The target was the murein DD-endopeptidase MepS/murein LD-carboxypeptidase from Gammaproteobacteria: MQWVVKHHHWQASQDEFENLVRNVDVKSRIMDQYADWKGVRYRLGGSTKKGIDCSGFVQRTFREQFGLELPRSTYEQQEMGKSVSRSNLRTGDLVLFRAGSTGRHVGIYIGNNQFVHASTSSGVIISSMNEPYWKKRYNEARRVLSRS

The starting design was a 93-residue minibinder: DDDLTIDEILAEMLRAADSEDEEVFRVLRDRVRGQRRNPSPKSIRQFAYETARYIAEEAENQSPKVIKILRKIARLLRRLMRRVEEEEDEADQ

Here is the predicted structure of the unmutated complex.
């Protein structure tokens, strides 16, 4: 009994350790991308510093920071990975909103109810999921980063 | 480069935390200094788990500059954990 309980505790602590270290790394990589792209204006269909749309920014971020190729369109991105509840959001999760000209808008969750995205009005910025506009339009979240 | 001792890894952590005056780095410096005084494999493992928990929580509300330093500390914690496991495996033979 005691040995089995202690061994199980040890295994859970090692898994927690790796998750904690990974979360710091993921946060750092996304914030590096934000610093590089901050303020780049929105352009539907855009994928460069001259203008980028929401799913294009997500695609570039995951390719450049994580080596993960995501599909180009928001509709395809919302089908990637696994579904995540609002209460289980983790830094790096995709957050999707009922907004924008195509009916879906996507950003990257960075903790503390914040997400980074290419905003139609402000370009690449950090916004709050608690602001009335985004809160009312929240749809779902997708986890595309796996444990390694 | 793979042969850093546990104390050398702790010294690298202390150096990384010494770059700024933020509260999180003062806490980290104190923890690292404490661990350097009483280094045993079991205490180092506990230190690594507690420190990883602390920096992950702090990363939620810190600036990009602070988070970059925490990332370096996270990498050193992973290296520290690997090193202590190697020493425990050798001692158990």
């Amino acid at each position: 009994m005691q040995w089995v309980v202690k061994h199980h505790h040890w295994q859970a602590s090692q898994d927690e350790f790796e998750n904690l270290v990974r979360n710091v790394d993921v946060k750092s990589r996304i914030m590096d991308q934000y610093a590089d792209w901050k303020g780049v204006r929105y352009r539907l269909g855009g994928s460069t510093k001259k203008g980028i749309d929401c799913s294009g920014f997500v695609q570039r971020t995951f390719r450049e920071q994580f080596g993960l190729e995501l599909p180009r369109s928001t509709y395809e991105q919302q089908e990637m990975g696994k579904s995540v509840s609002r209460s289980n959001l983790r830094t790096g999760d995709l957050v999707l909103f009922r907004a924008g000209s195509t009916g879906r808008h996507v950003g990257i969750y960075i903790g503390n109810n914040q997400f980074v995205h290419a905003s139609t009005s402000s370009g690449v910025i950090i916004s709050s999921m608690n602001e009335p506009y985004w809160k009312k339009r929240y749809n779902e979240a997708r986890r595309v980063l796996s444990r390694s | 480069d793979d042969d850093l001792t546990i104390d050398e890894i702790l010294a690298e952590m202390l150096r990384a935390a010494d770059s700024e005056d933020e509260e999180v780095f003062r806490v980290l410096r104190d923890r690292v200094r404490g661990q350097r005084r009483n280094p045993s494999p079991k205490s180092i493992r506990q230190f690594a788990y507690e420190t990883a928990r602390y920096i992950a929580e702090e990363a939620e509300n810190q600036s990009p500059k602070v988070i970059k330093i925490l990332r370096k500390i996270a990498r050193l914690l992973r290296r520290l954990m690997r090193r202590v496991e190697e020493e425990e495996d050798e001692a158990d033979q």

The site was mostly helical. The target's Phe17, Leu20, Val21, Val24 and Met31 formed a hydrophobic strip, bordered by charged residues including Glu16, Glu18, Asp25, Lys27 and Asp32, with Asn112 in a nearby loop. The binder laid its third and fourth helices against it. All structures and outcomes here were computed, not measured.

## Design 1: position 60

The first design put glutamine in place of the binder's Glu60, which hydrogen-bonded to the backbone of target Asn112. The model's output was essentially unaltered binding, and the starting design remained the running best.

Gln60 only grazed the loop. Binder Ala59 and Asn61 lost their hydrogen bonds to the target, while Ala48 gained packing on target Phe17. Those bonds may have been worth little, or the packing compensated.

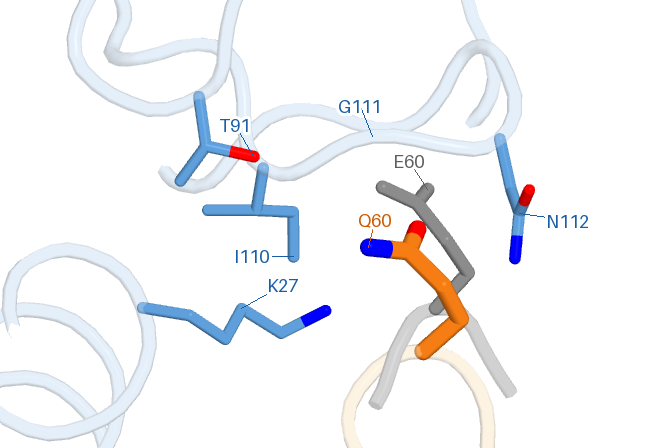
Glutamine in place of Glu60 near target Lys27 and Asn112, with the old side chain gray, the new one orange and target residues blue. Here and below, any dashes link polar atoms that lie close in one sampled model; the text counts only contacts that most of the models share.

## Design 2: position 67

Next came leucine in place of Ile67, a fourth-helix residue resting on target Lys27 and Ser28. This variant's affinity was estimated to be higher, making it the running best.

Leu67 kept those contacts and also reached target Met31. Leucine branches farther from the backbone than isoleucine, which probably let it cover more of the hydrophobic strip.

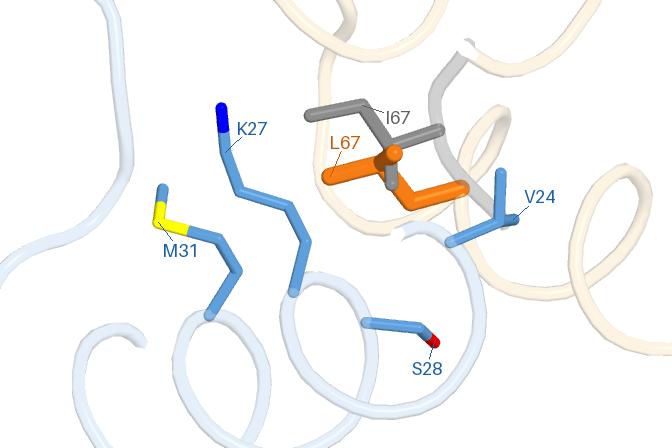
Leucine in place of Ile67 beside target Lys27, Ser28 and Met31.

## Design 3: position 85

This design had glutamine in place of Glu85, which brushed target Gln14 from late in the fourth helix. Following the mutation, the binder was predicted to bind about as strongly as before, and it was not kept.

Gln85 just skimmed target Trp10. Charge seemed to matter little this far out.

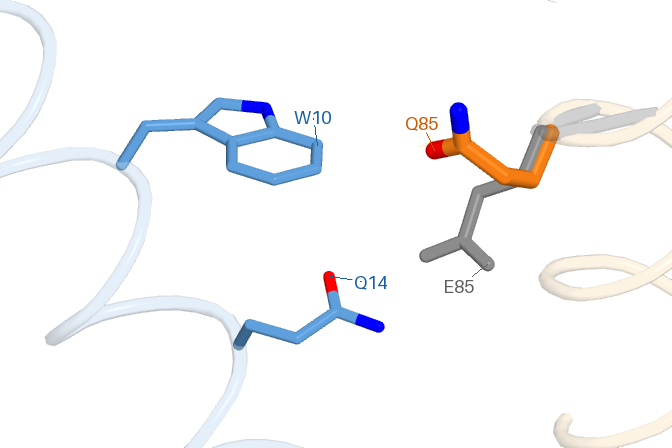
Glutamine in place of Glu85 near target Trp10 and Gln14.

## Design 4: positions 42, 67 and 77

Aspartate went in place of Lys42, and tyrosine in place of both Leu67 and Leu77. Lys42 had no stable contact, Leu67 lay against target Lys27, Ser28 and Met31, and Leu77 against Phe17. Per the model, these mutations severely impaired recognition of the target, and they were dropped.

No reliable bound arrangement emerged. The large rings may have overcrowded the interface, though no mutation could be blamed individually.

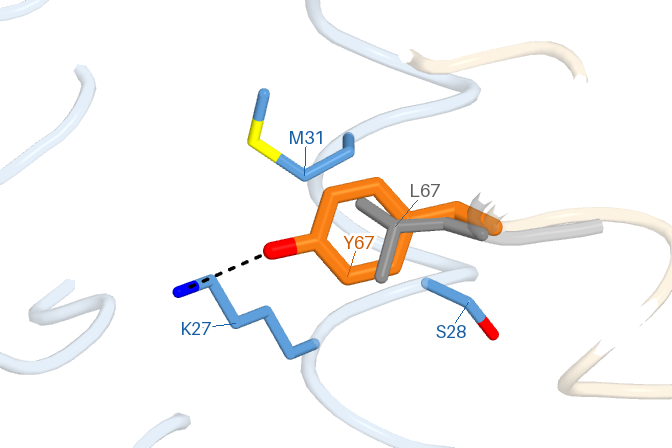
Tyrosine in place of Leu67, with target Lys27, Ser28 and Met31.

## Design 5: positions 67 and 68

Here isoleucine returned in place of Leu67, with arginine in place of Lys68. The leucine had reached target Met31, and the lysine formed a salt bridge with target Asp32. In predicted binding, the design was on par with the running best, which stayed.

Ile67 lost Met31, while Arg68 kept the bridge. Since leucine had earlier outperformed isoleucine, arginine may have made up the difference.

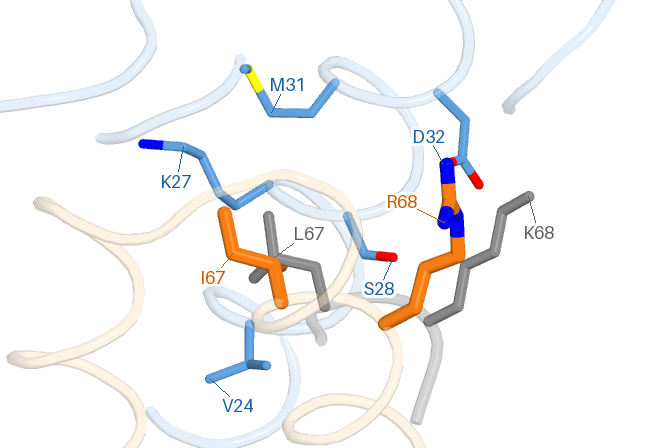
Isoleucine in place of Leu67 and arginine in place of Lys68, near target Met31 and Asp32.

## Design 6: positions 5, 45 and 85

This design combined serine in place of both Thr5 and Arg45 with glutamine in place of Glu85. Thr5 had no steady partner, Arg45 leaned on target Trp10, and Glu85 brushed Gln14. Carrying these mutations, the binder was about unchanged in modelled binding, and none was retained.

Neither serine held a contact, and Gln85 still only brushed Gln14. The Trp10 contact appeared dispensable.

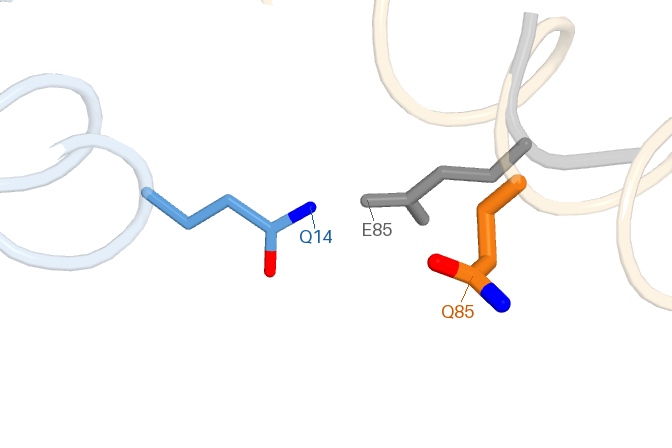
Glutamine in place of Glu85 near target Gln14.

## Design 7: positions 70, 71 and 81

Arginine went in place of Leu70, and tyrosine in place of both Arg71 and Met81. Leu70 grazed target Val24, and Met81 sat on Phe17. Arg71 bridged to target Asp25 and lay against Ser28 and the like-charged Arg29. The model returned heavily impaired binding, so the running best stood.

The binder could not be placed with confidence. A charge beside Val24 or the added aromatic bulk could have been responsible.

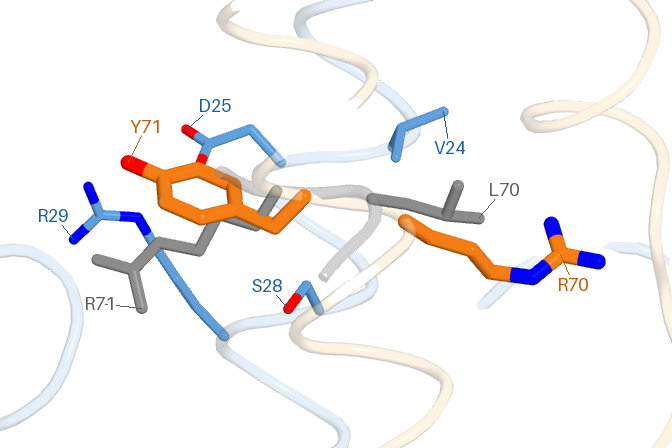
Tyrosine in place of Arg71 and arginine in place of Leu70, with target Val24, Asp25, Ser28 and Arg29.

## Design 8: positions 68, 78 and 81

The mutations were asparagine in place of Lys68, tyrosine in place of Arg78 and leucine in place of Met81. The old residues bridged to target Asp32, bridged to Glu18 and packed against Phe17, respectively. Affinity was estimated to be far lower than that of the running best, and the variant was discarded.

No dependable complex was predicted. Removing positive partners for acids at both ends of the site was a plausible cause, though Leu81 may have contributed.

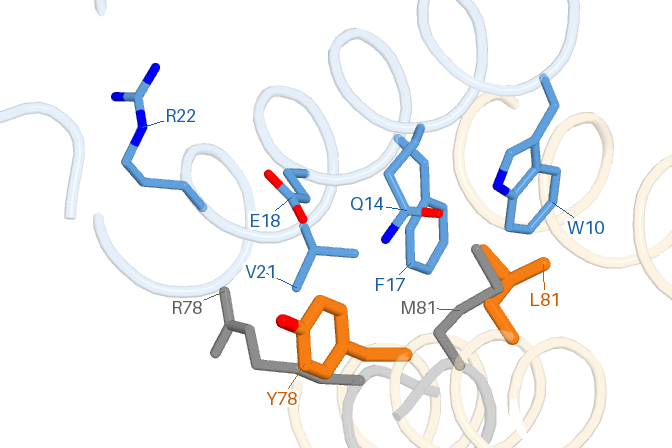
Tyrosine in place of Arg78 and leucine in place of Met81, with target Phe17, Glu18 and Val21.

## Design 9: positions 45 and 68

This design put isoleucine in place of Arg45, which touched target Trp10, and glutamate in place of Lys68, the partner of target Asp32. Afterward, the binder was expected to bind much more weakly, and neither mutation was kept.

Ile45 made no lasting contact, and Glu68 brought a negative charge close to Asp32. Because design 6 had tolerated losing Trp10, repulsion was the likelier explanation.

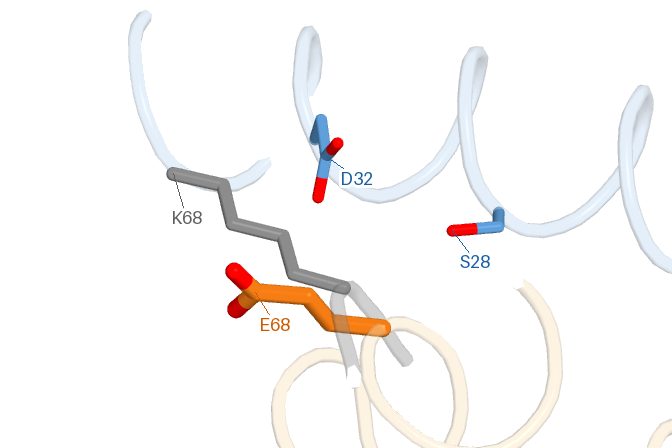
Glutamate in place of Lys68 near target Ser28 and Asp32.

## Design 10: positions 61 and 68

Threonine went in place of Asn61, by now only skimming target Asn112, and arginine in place of Lys68, which bridged to target Asp32. Per the model, the pair enhanced recognition, and both mutations joined Leu67 in the running best.

Thr61 had no steady contact, Arg45 left target Trp10, and Arg68 preserved the bridge and packing at Asp32. Arginine's broad guanidinium group may pair better with the carboxylate, consistent with design 5, but it was never tested alone.

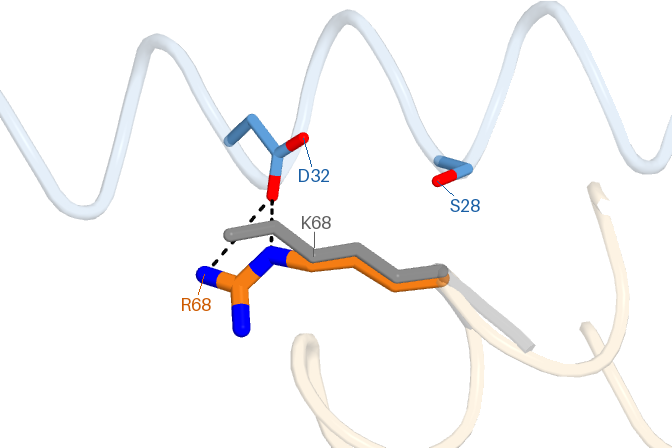
Arginine in place of Lys68 near target Ser28 and Asp32.

## Design 11: positions 52, 78 and 81

This design had arginine in place of Ala52, glutamate in place of Arg78 and tyrosine in place of Met81. Ala52 nestled against target Phe17 and Leu20, Arg78 bridged to Glu18 and touched Val21, and Met81 met Phe17. In predicted binding, it was far inferior to the running best and was set aside.

The model found no convincing way to dock it. Arg52 may not have fit an alanine's space, Glu78 may have repelled Glu18, and Tyr81 added bulk.

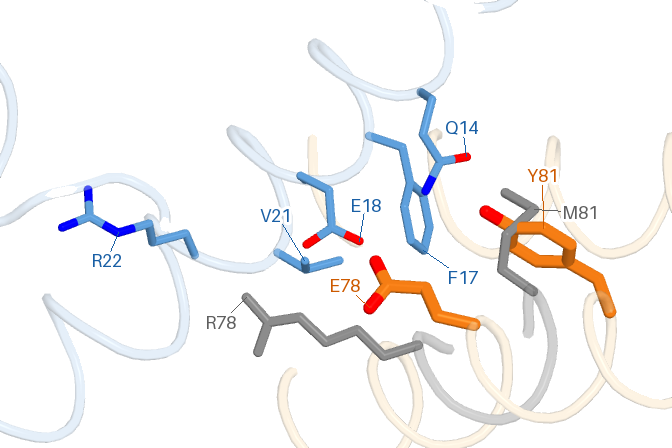
Glutamate in place of Arg78 and tyrosine in place of Met81, overlaid on the earlier design's pose near target Phe17 and Glu18.

## Design 12: position 87

Leucine went in place of Glu87, a fourth-helix residue with no steady target contact. Carrying it, the binder was roughly unchanged in computed binding, so glutamate stayed.

Leu87 found no partner either, presumably being too far from the target.

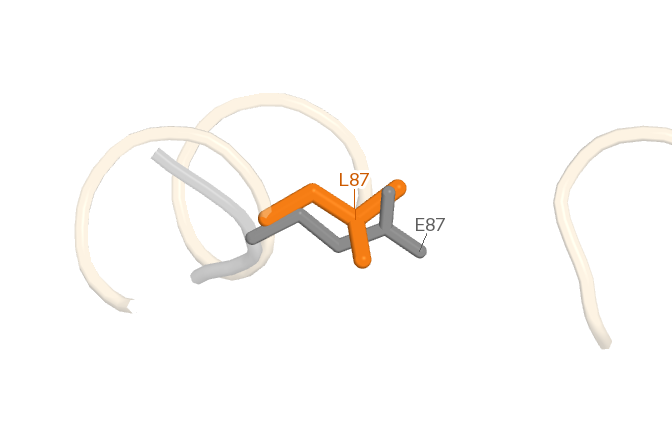
Leucine in place of Glu87, with no target residue close enough to draw.

## Design 13: positions 60 and 77

Glutamine in place of Glu60 was paired with isoleucine in place of Leu77. Glu60 had a backbone hydrogen bond with target Asn112, and Leu77 rested on Phe17. The model's output was nearly unaltered binding, and neither mutation was carried forward.

Gln60 made a backbone bond with target Lys27 instead. Ile77 kept Phe17 and added Val21, which binder Ala74 lost. Binder Arg53 traded its Glu16 salt bridge for packing on Leu20. The exchanges seemingly balanced out.

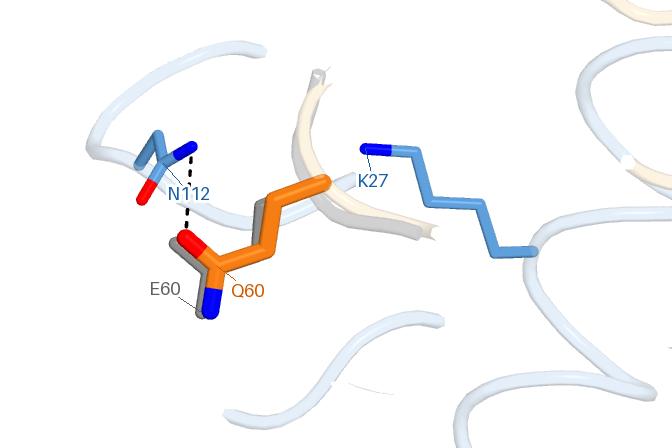
Glutamine in place of Glu60 near target Lys27 and Asn112.

## Design 14: position 7

This design had glutamate in place of Asp7, a first-helix residue outside the interface. Its estimated affinity was close to that of the running best, which remained in place.

Glu7 also made no steady contact. Binder Arg45 regained target Trp10, again suggesting that this contact counted for little.

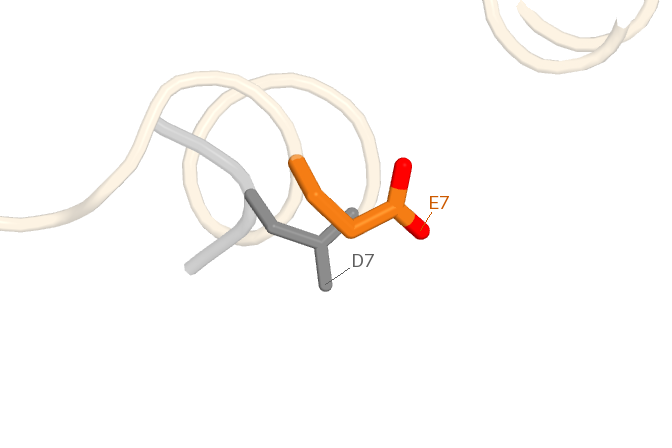
Glutamate in place of Asp7, with no target residue close enough to draw.

## Design 15: positions 71, 74 and 85

Aspartate went in place of Arg71, isoleucine in place of Ala74 and asparagine in place of Glu85. Arg71 bridged to target Asp25 while lying near Arg29, Ala74 touched Val21 and Val24, and Glu85 grazed Trp10 and Gln14. Following these mutations, the binder was predicted to bind more strongly, and all three entered the running best.

Ile74 met the same valines, perhaps filling the space better, and binder Ala48 gained target Phe17. Asn85 only brushed Gln14. Asp71 packed against Asp25 and Ser28, exchanging a like-charged neighbor at Arg29 for one at Asp25 and giving up the salt bridge. Its contacts did not explain the gain, and no mutation was isolated.

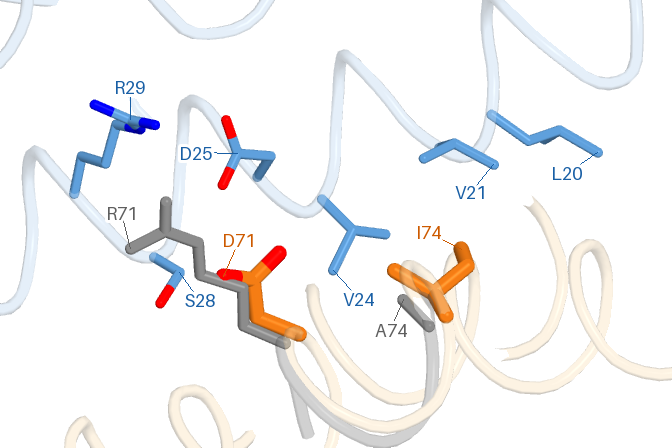
Aspartate in place of Arg71 and isoleucine in place of Ala74, beside target Val21, Val24, Asp25 and Arg29.

## Design 16: positions 56 and 81

Arginine went in place of Ala56, which lightly touched target Leu20 and Val24, and proline in place of Met81, which sat on Phe17. Per the model, the pair greatly impaired recognition, and it was not kept.

The binder adopted a different pose, with neither new residue holding a contact. Proline may have distorted the fourth helix, and arginine may have been too large and polar for the strip.

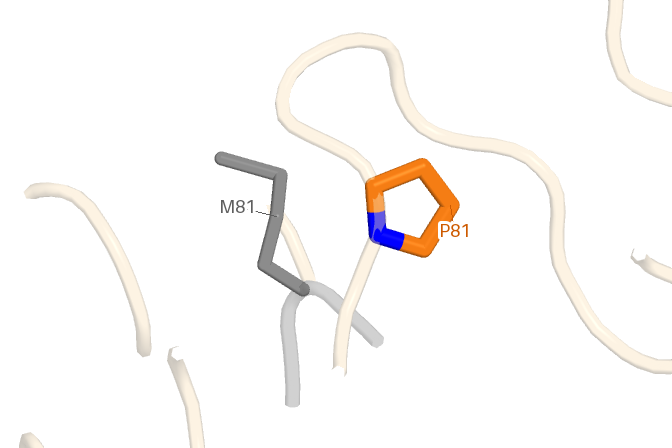
Proline in place of Met81, with the old binder overlaid on the new pose and no target residue close enough to draw.

## What the target wanted

The overall best was design 15, carrying Thr61, Leu67, Arg68, Asp71, Ile74 and Asn85. It had a confidently modelled interface and was predicted to bind far better than the start: DDDLTIDEILAEMLRAADSEDEEVFRVLRDRVRGQRRNPSPKSIRQFAYETARYIAEEAETQSPKVLRILDKIIRLLRRLMRRVNEEEDEADQ

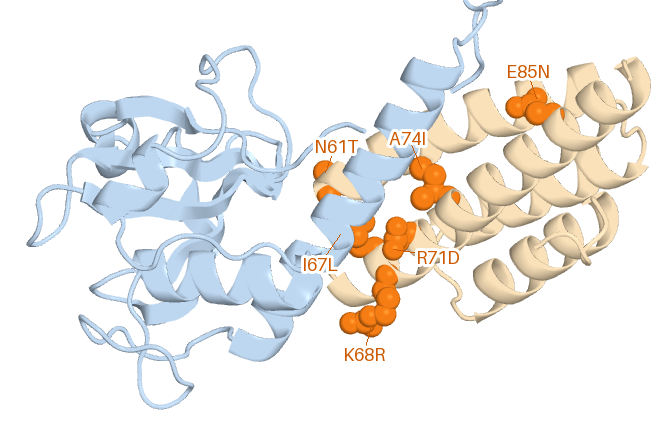
The whole final complex, with the target pale blue, the binder pale orange and side chains that differ from the start as orange spheres.

The predictions favored nonpolar side chains along the target's hydrophobic strip. Binder Leu67, the only mutation to improve predicted binding on its own, joined Pro64 at target Met31. Binder Ile74 covered Val21 and Val24, Ile55 met Val24, and Ala48, Ala52, Leu77 and Met81 surrounded Phe17.

Along the border, they favored a positive residue at binder position 68, probably arginine, facing target Asp32, and keeping Arg78 opposite Glu18. The salt bridges to target Glu16 and Asp25 appeared negotiable, and the changes tried at binder positions 7, 60, 85 and 87 mattered little.

The predictions argued against acids at binder positions 68 and 78, arginine at 52, 56 or 70, tyrosine along the fourth helix's contact face, and proline at 81. Each was tried only alongside other mutations, so these cautions remained inferences.